User: The target is the small peptidoglycan-associated lipoprotein from Mesobacillus.

Target sequence: MELNEDIKQIVFFSDDENYKQEASYYDAIIELKKEYPAEFENIVVISAANANKYYDLFKVNKFPAILIVHQEQVLANVNGIVSKDQIIEPLSAVLNND

Starting nanobody, numbered sequentially: QVQLVETGGGLVQAGGSLRLSCAASGNISSFISIGWYRQAPGKQRELVAAIFLRGYPYYADSVQGRFTISRDNAKNAVYLQMNSLTPEDTAVYFCNAWRANRGFSGKNEDYWGQGTQVTVSS

Predicted structure:
């Protein structure tokens, strides 16, 4: 696993087969990219079908999911079917902190 | 490397319609999003419409219900059908494609076309 530990890494686990259930995540990504363009420059998108390869590192087994990881610690984890604000609020809290 | 070429702009009277096309040189099915931004004189560029991943369409509030985005994977193209145009829609329209890392290899890339002018007369 080749994570850049110098940055807050955004990881989006997408369930490609159920994209309509992911609408709130896409809307949140659009809004967050406006506010945090540098951080979203490094976003990694992983299909849910490949997520098993990353379970030991991220402990993600509910999809869709968006995480922020820094220095091998999960700083934010939003998963499942949630509203746009339920994604933006915790991610913004982490991205505002140094 | 991906190149994007826009066509379909022009002059149209208010209430009219135009269809923009964006042809891509590479496979666009692997992008996070592909869609359209616009920039009016003296304004910041704004997102108008985009297709995310496998087909989720996003529209800005100002165009919801009037514009329709669609994709033709066989032609590697994206279209923007613009109906009920008003002078406020006058802008240069840019095709944009956003490719993120699929996994922890490769680079995130934003690709832009050169733009096509849309002018809506009163």
């Amino acid at each position: 696993m080749e994570l850049n530990e110098d940055i807050k890494q955004i990881v989006f686990f997408s369930d490609d087969e159920n994209y309509k259930q992911e609408a709130s995540y896409y809307d949140a990504i659009i809004e967050l990219k406006k506010e945090y363009p540098a951080e979203f420059e490094n976003i990694v998108v992983i299909s849910a079908a490949n997520a098993n390869k990353y379970y030991d590192l991220f402990k993600v087994n509910k999809f869709p999911a968006i995480l922020i990881v820094h220095q091998e610690q999960v700083l934010a984890n939003v998963n499942g079917i949630v509203s746009k604000d339920q994604i933006i609020e915790p991610l913004s809290a982490v991205l505002n902190n140094d | 490397q991906v190149q994007l070429v826009e066509t379909g702009g022009g002059l149209v009277q208010a209430g009219g319609s135009l269809r923009l096309s964006c042809a891509a040189s590479g496979n666009i099915s692997s992008f996070i999003s592909i869609g359209w931004y616009r920039q009016a004189p003296g304004k910041q560029r704004e997102l108008v419409a985009a297709i995310f991943l496998r087909g989720y369409p996003y529209y800005a509030d100002s165009v919801q219900g009037r514009f329709t985005i669609s994709r033709d994977n066989a032609k590697n193209a994206v279209y923007l059908q613009m109906n009920s145009l008003t002078p406020e829609d006058t802008a240069v329209y840019f095709c944009n494609a956003w490719r993120a890392n699929r996994g922890f290899s490769g680079k995130n890339e934003d690709y832009w076309g050169q733009g096509t002018q849309v002018t809506v007369s009163s």

All structures and binding changes here are computed predictions, not measurements.

Imagine a mutant with just G55E, where the binder's CDR2 glycine grazes target Y19. How would its affinity compare?

Advisor: Predicted affinity is roughly unchanged. The glutamate rests against Y19, apparently to little benefit, so the starting design remains the parent.

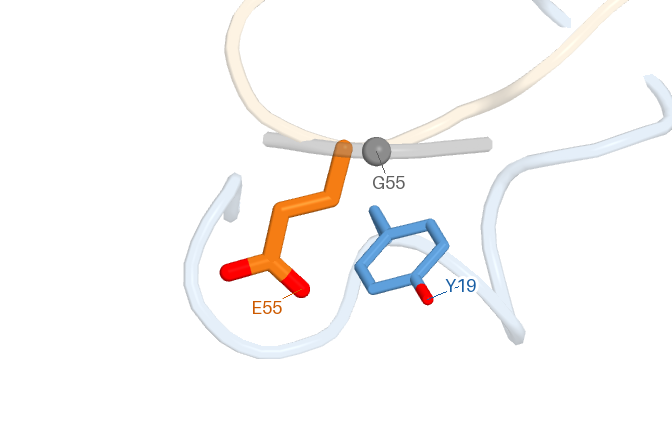
G55E beside target Y19, with the old side chain gray, the new one orange and target residues blue. These views use one predicted model apiece and draw its polar contacts as dashes; a bond that most other predictions lack is treated as absent in the text.

User: The binder's F52, in CDR2, lies against Y26 and I30 on a target helix. Tighter or looser after F52E?

Advisor: Looser, by prediction, and no reliable bound arrangement emerges. A charged carboxylate is probably a poor substitute for a ring on this hydrophobic patch.

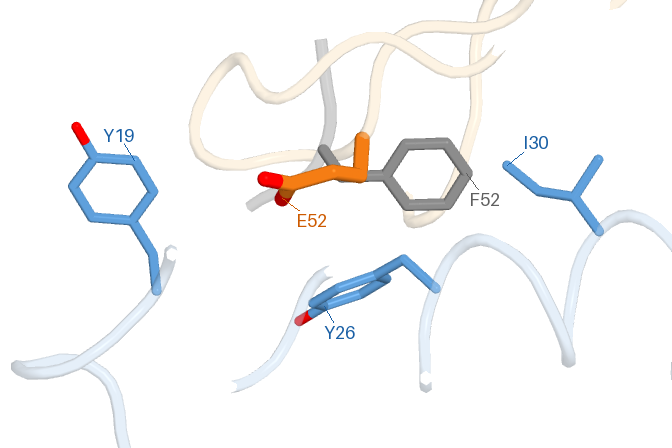
F52E with target Y19, Y26 and I30.

User: Predict how F52R, replacing that same ring, affects complex formation.

Advisor: Complex formation is predicted to be disfavoured, again with no dependable placement. Both charges fare poorly, which suggests the patch prefers a nonpolar partner. F52 stays.

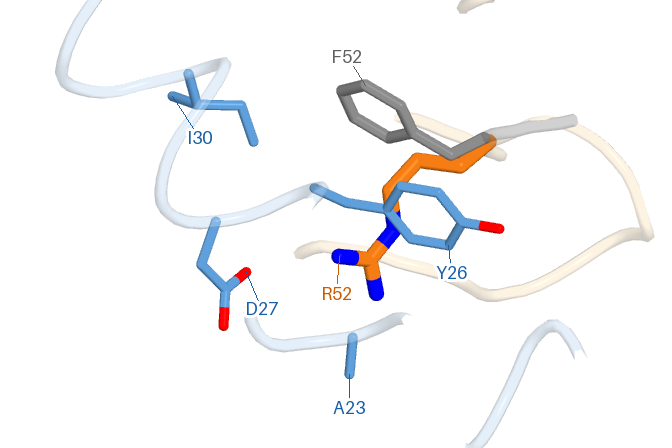
F52R laid onto the parent's pose, with target A23, Y26, D27 and I30.

User: The binder's R54 in CDR2 touches target D16. Might R54K bind more poorly?

Advisor: No, predicted binding is similar. Lysine keeps the positive charge and the D16 contact, so it plausibly does the same job. The parent is unchanged.

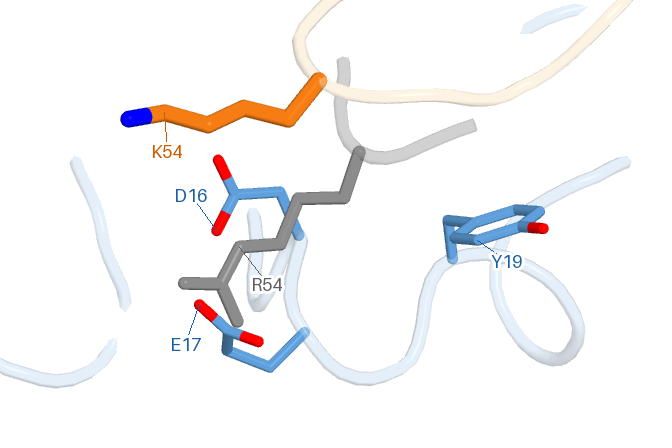
R54K with target D16, E17 and Y19.

User: The binder's F104, in CDR3, nestles among target M1, L3, V11, V44, I46, Y54 and F58. What would F104V do to binding strength?

Advisor: Probably weaken it, according to the prediction. The mutant's position on the target is uncertain, but valine is likely too small to fill this hydrophobic pocket. F104 is kept.

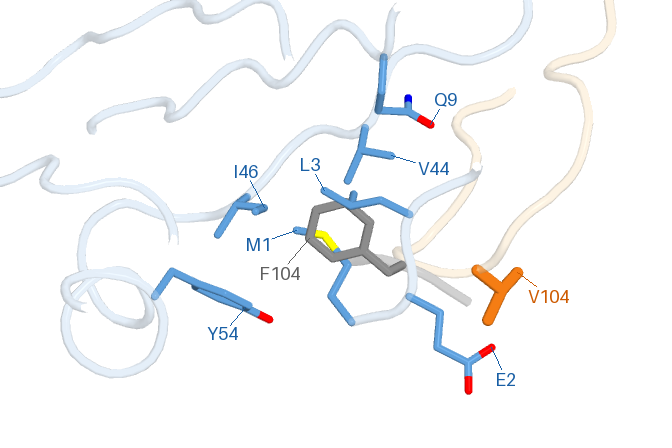
F104V with target M1, L3, V44, I46 and Y54.

User: Next door, the binder's G103 only brushes target V44 and V45. How would G103D compare with the parent?

Advisor: It has higher predicted affinity and becomes the parent. The aspartate only skims target V44 and Y54. Elsewhere, binder R54 gains a salt bridge to target E17, and binder N108 a hydrogen bond to the backbone of target F40. Replacing a flexible glycine may steady the loop, though its own contacts don't explain the gain.

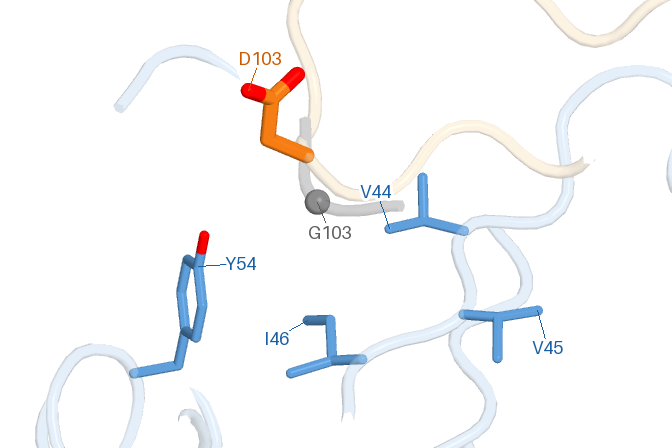
G103D with target V44, V45, I46 and Y54.

User: Back to the binder's F52, over target Y26 and I30. Tighter or looser with F52S?

Advisor: Looser in the prediction, so F52 stays. Serine hardly reaches target Y26, D27 or I30, and binder Y56 loses its contact with Y26 and its hydrogen bond to D27. The phenyl ring seems both to cover the helix and to support its neighbour.

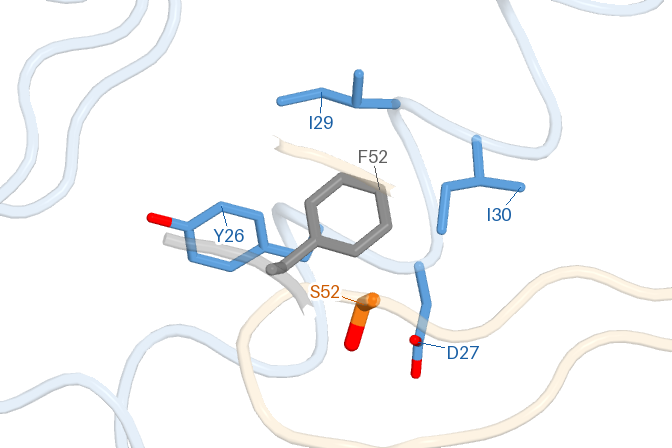
F52S with target Y26, D27, I29 and I30.

User: The binder's R54 now touches target D16 and Y19, hydrogen-bonds to the D16 backbone and pairs with E17. Predict the effect of R54H.

Advisor: Complex formation is predicted to be favoured, making this the parent. Histidine gives up the salt bridge but hydrogen-bonds to target S14 and D16 while still touching Y19. Binder F52 also reaches target I29, and binder L53 reaches target F12. The compact ring may let CDR2 settle more snugly than a long, basic side chain does.

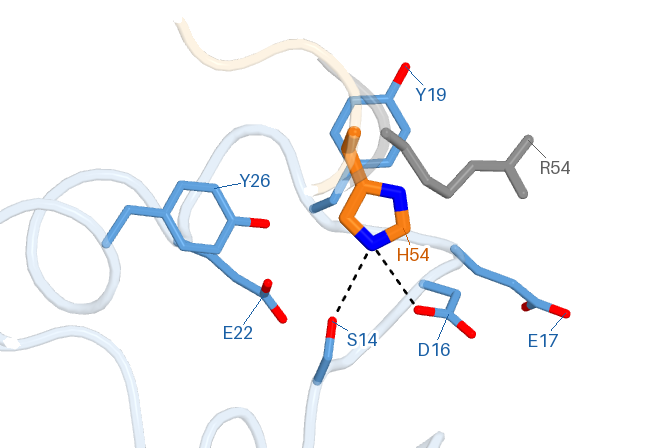
R54H with target S14, D16, E17 and Y19.

User: In CDR3, the binder's N108 touches target E41 and N42 and hydrogen-bonds to the backbone of E41 and I43. Might N108G bind more poorly?

Advisor: No, it is predicted to bind better and is carried forward. Glycine makes only glancing contact, but binder W98 now meets target F40 and E41, and binder N101 gains a backbone hydrogen bond with target I43. Removing the side chain may let the rest of CDR3 fit closer.

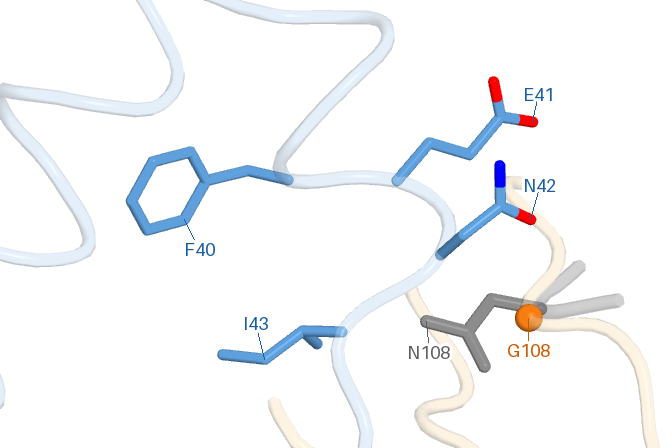
N108G with target F40, E41, N42 and I43.

User: The binder's L53, in CDR2, sits against target F12 and Y26. What would you expect from L53I?

Advisor: Much weaker predicted binding, so L53 stays. Isoleucine holds no lasting contact with the target, and binder F52 loses target I29. The two side chains are isomers, so shape is the likely cause: branching next to the backbone may keep isoleucine from reaching those rings.

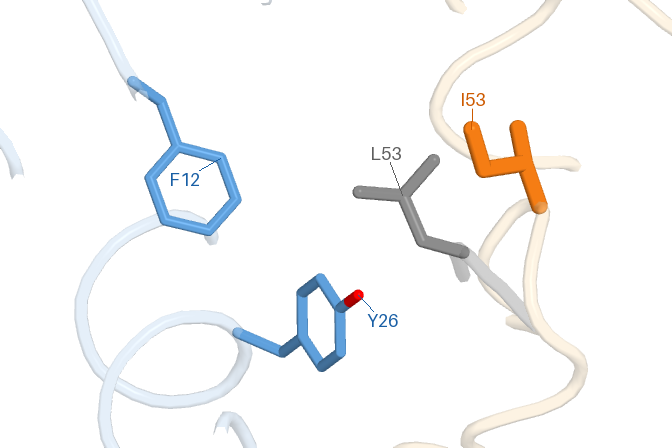
L53I with target F12 and Y26.

User: The binder's Y56, also in CDR2, covers target A23, Y26 and D27 and hydrogen-bonds to D27. How would Y56D compare?

Advisor: Its predicted affinity is lower, and the parent stands. Aspartate makes no consistent contact. It probably loses twice, by removing a ring from the helix surface and by putting a negative charge near target D27.

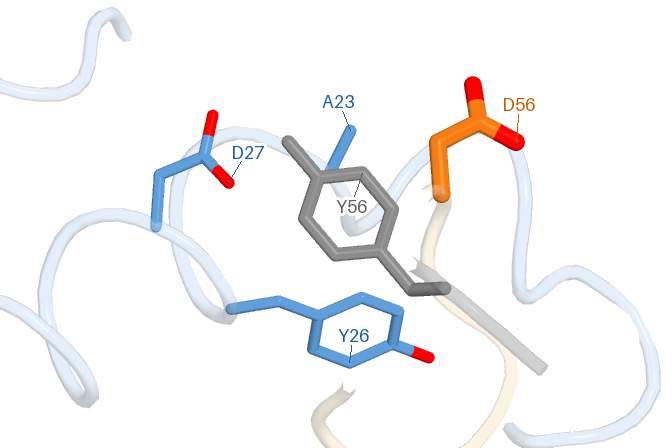
Y56D with target A23, Y26 and D27.

User: Tighter or looser if L53P replaces the binder's leucine against target F12 and Y26?

Advisor: Predicted to be looser, so leucine is retained. Proline loses target F12 and just grazes Y26. Like isoleucine, it seems to lack leucine's reach, and it may also constrain the loop.

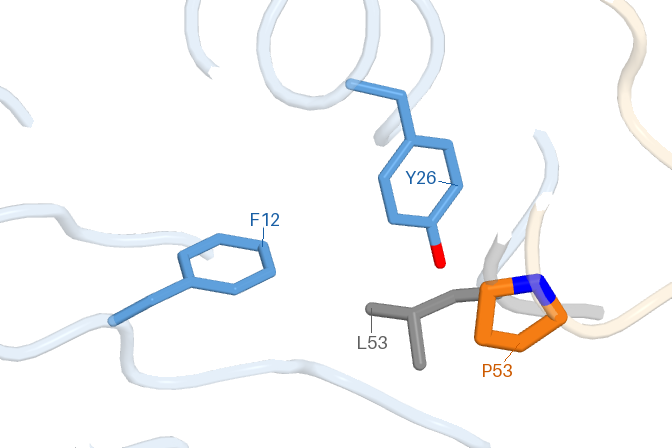
L53P with target F12 and Y26.

User: The binder's F52 now spans target Y26, I29 and I30. Predict the outcome of F52H.

Advisor: Complex formation is predicted to be strongly disfavoured, and F52 remains. Histidine still touches target Y26 and I30 and hydrogen-bonds to D27, but misses I29. Binder Y56 loses its own bond to D27, and binder L53 loses target F12. A polar ring may compete for D27 and unsettle CDR2, so aromaticity alone seems insufficient.

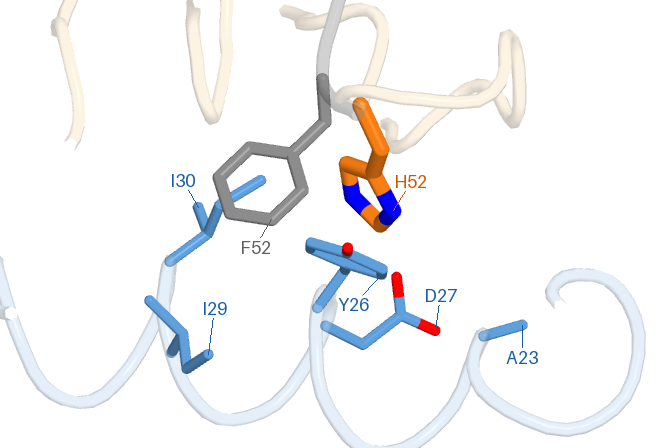
F52H with target Y26, D27, I29 and I30.

User: The binder's K107, in CDR3, has only slight contact with target N42. Might K107Y bind more poorly?

Advisor: No, better binding is predicted, and it becomes the parent. The tyrosine has no persistent target contact, so the effect looks indirect. Binder D103 gains a salt bridge to target K53, a backbone pairing with V45 and a hydrogen bond to Y54, perhaps because the loop shifts.

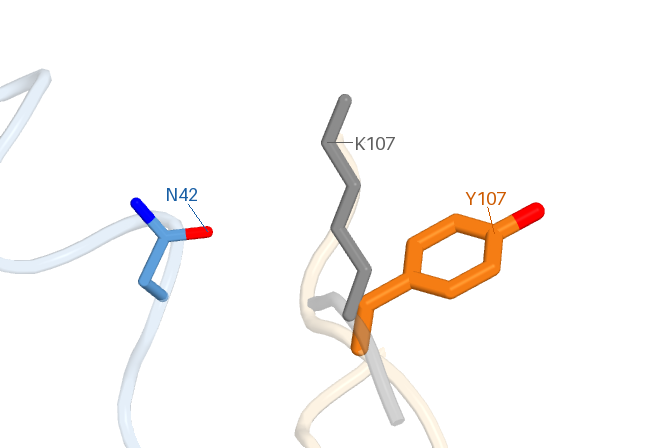
K107Y with target N42.

User: The binder's F104 now sits among target M1, L3, V44, I46, Y54 and F58. What would F104Y do to binding strength?

Advisor: Probably nothing, going by the prediction, so the parent is unchanged. Tyrosine touches the same residues, while binder D103 trades its links to target K53 and Y54 for a hydrogen bond to N50. Taken with the valine result, this suggests the pocket wants a large ring and tolerates a hydroxyl.

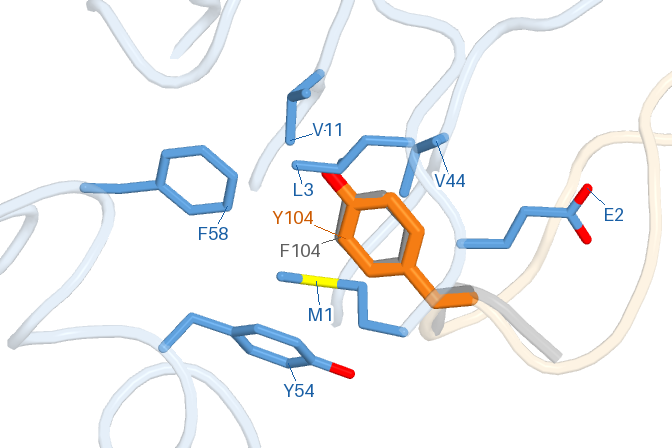
F104Y with target M1, L3, V44, Y54 and F58.

User: The binder's I32, in CDR1, leans on target I43. How would the affinity of I32R compare?

Advisor: It is predicted to be far lower, with no trustworthy bound structure, so I32 stays. A long, charged side chain probably cannot be accommodated at this nonpolar contact.

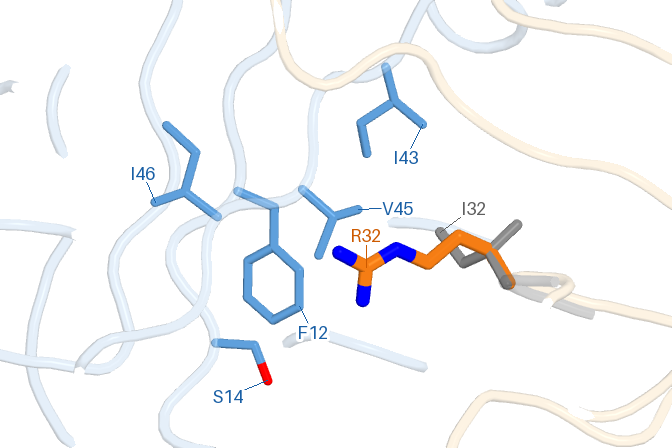
I32R laid onto the parent's pose, with target F12, S14, I43, V45 and I46.

User: Which design is best overall?

Advisor: The one carrying R54H/G103D/K107Y/N108G, which is predicted to bind far better than the starting nanobody.

Final sequence: QVQLVETGGGLVQAGGSLRLSCAASGNISSFISIGWYRQAPGKQRELVAAIFLHGYPYYADSVQGRFTISRDNAKNAVYLQMNSLTPEDTAVYFCNAWRANRDFSGYGEDYWGQGTQVTVSS

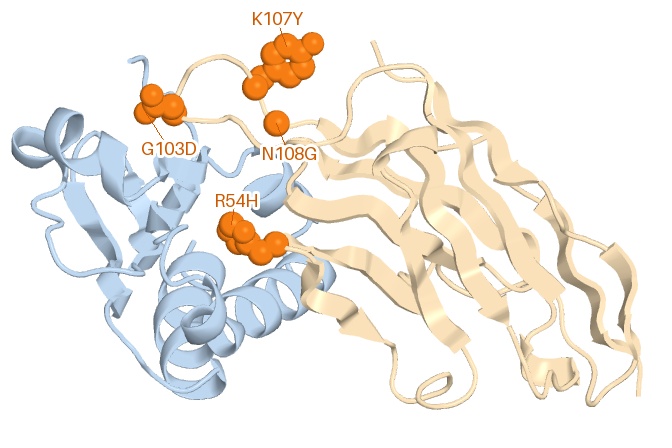
The final complex, with the target pale blue, the binder pale orange and side chains that differ from the start as orange spheres.

User: What does this target want from a binder?

Advisor: The predictions favor well-fitted hydrophobic side chains in two regions. Around the target helix bearing Y26 and I30, they favor phenylalanine at binder position 52, leucine at 53 reaching target F12, and tyrosine at 56 hydrogen-bonding to target D27. In the target pocket lined by L3, V44, I46, Y54 and F58, they favor phenylalanine or tyrosine at binder position 104. Binder I32 adds a nonpolar contact with target I43.

Around these anchors, the predictions favor histidine at binder position 54 near target D16, aspartate at 103 near target K53, and tyrosine at 107 and glycine at 108, which seem to help CDR3 settle against the target. Binder W98, N101 and D110 also contribute contacts, but no replacement tests them.

The replacements to avoid, by prediction, are charged or polar residues at binder position 52, isoleucine or proline at 53, aspartate at 56, arginine at 32 and a small side chain such as valine at 104.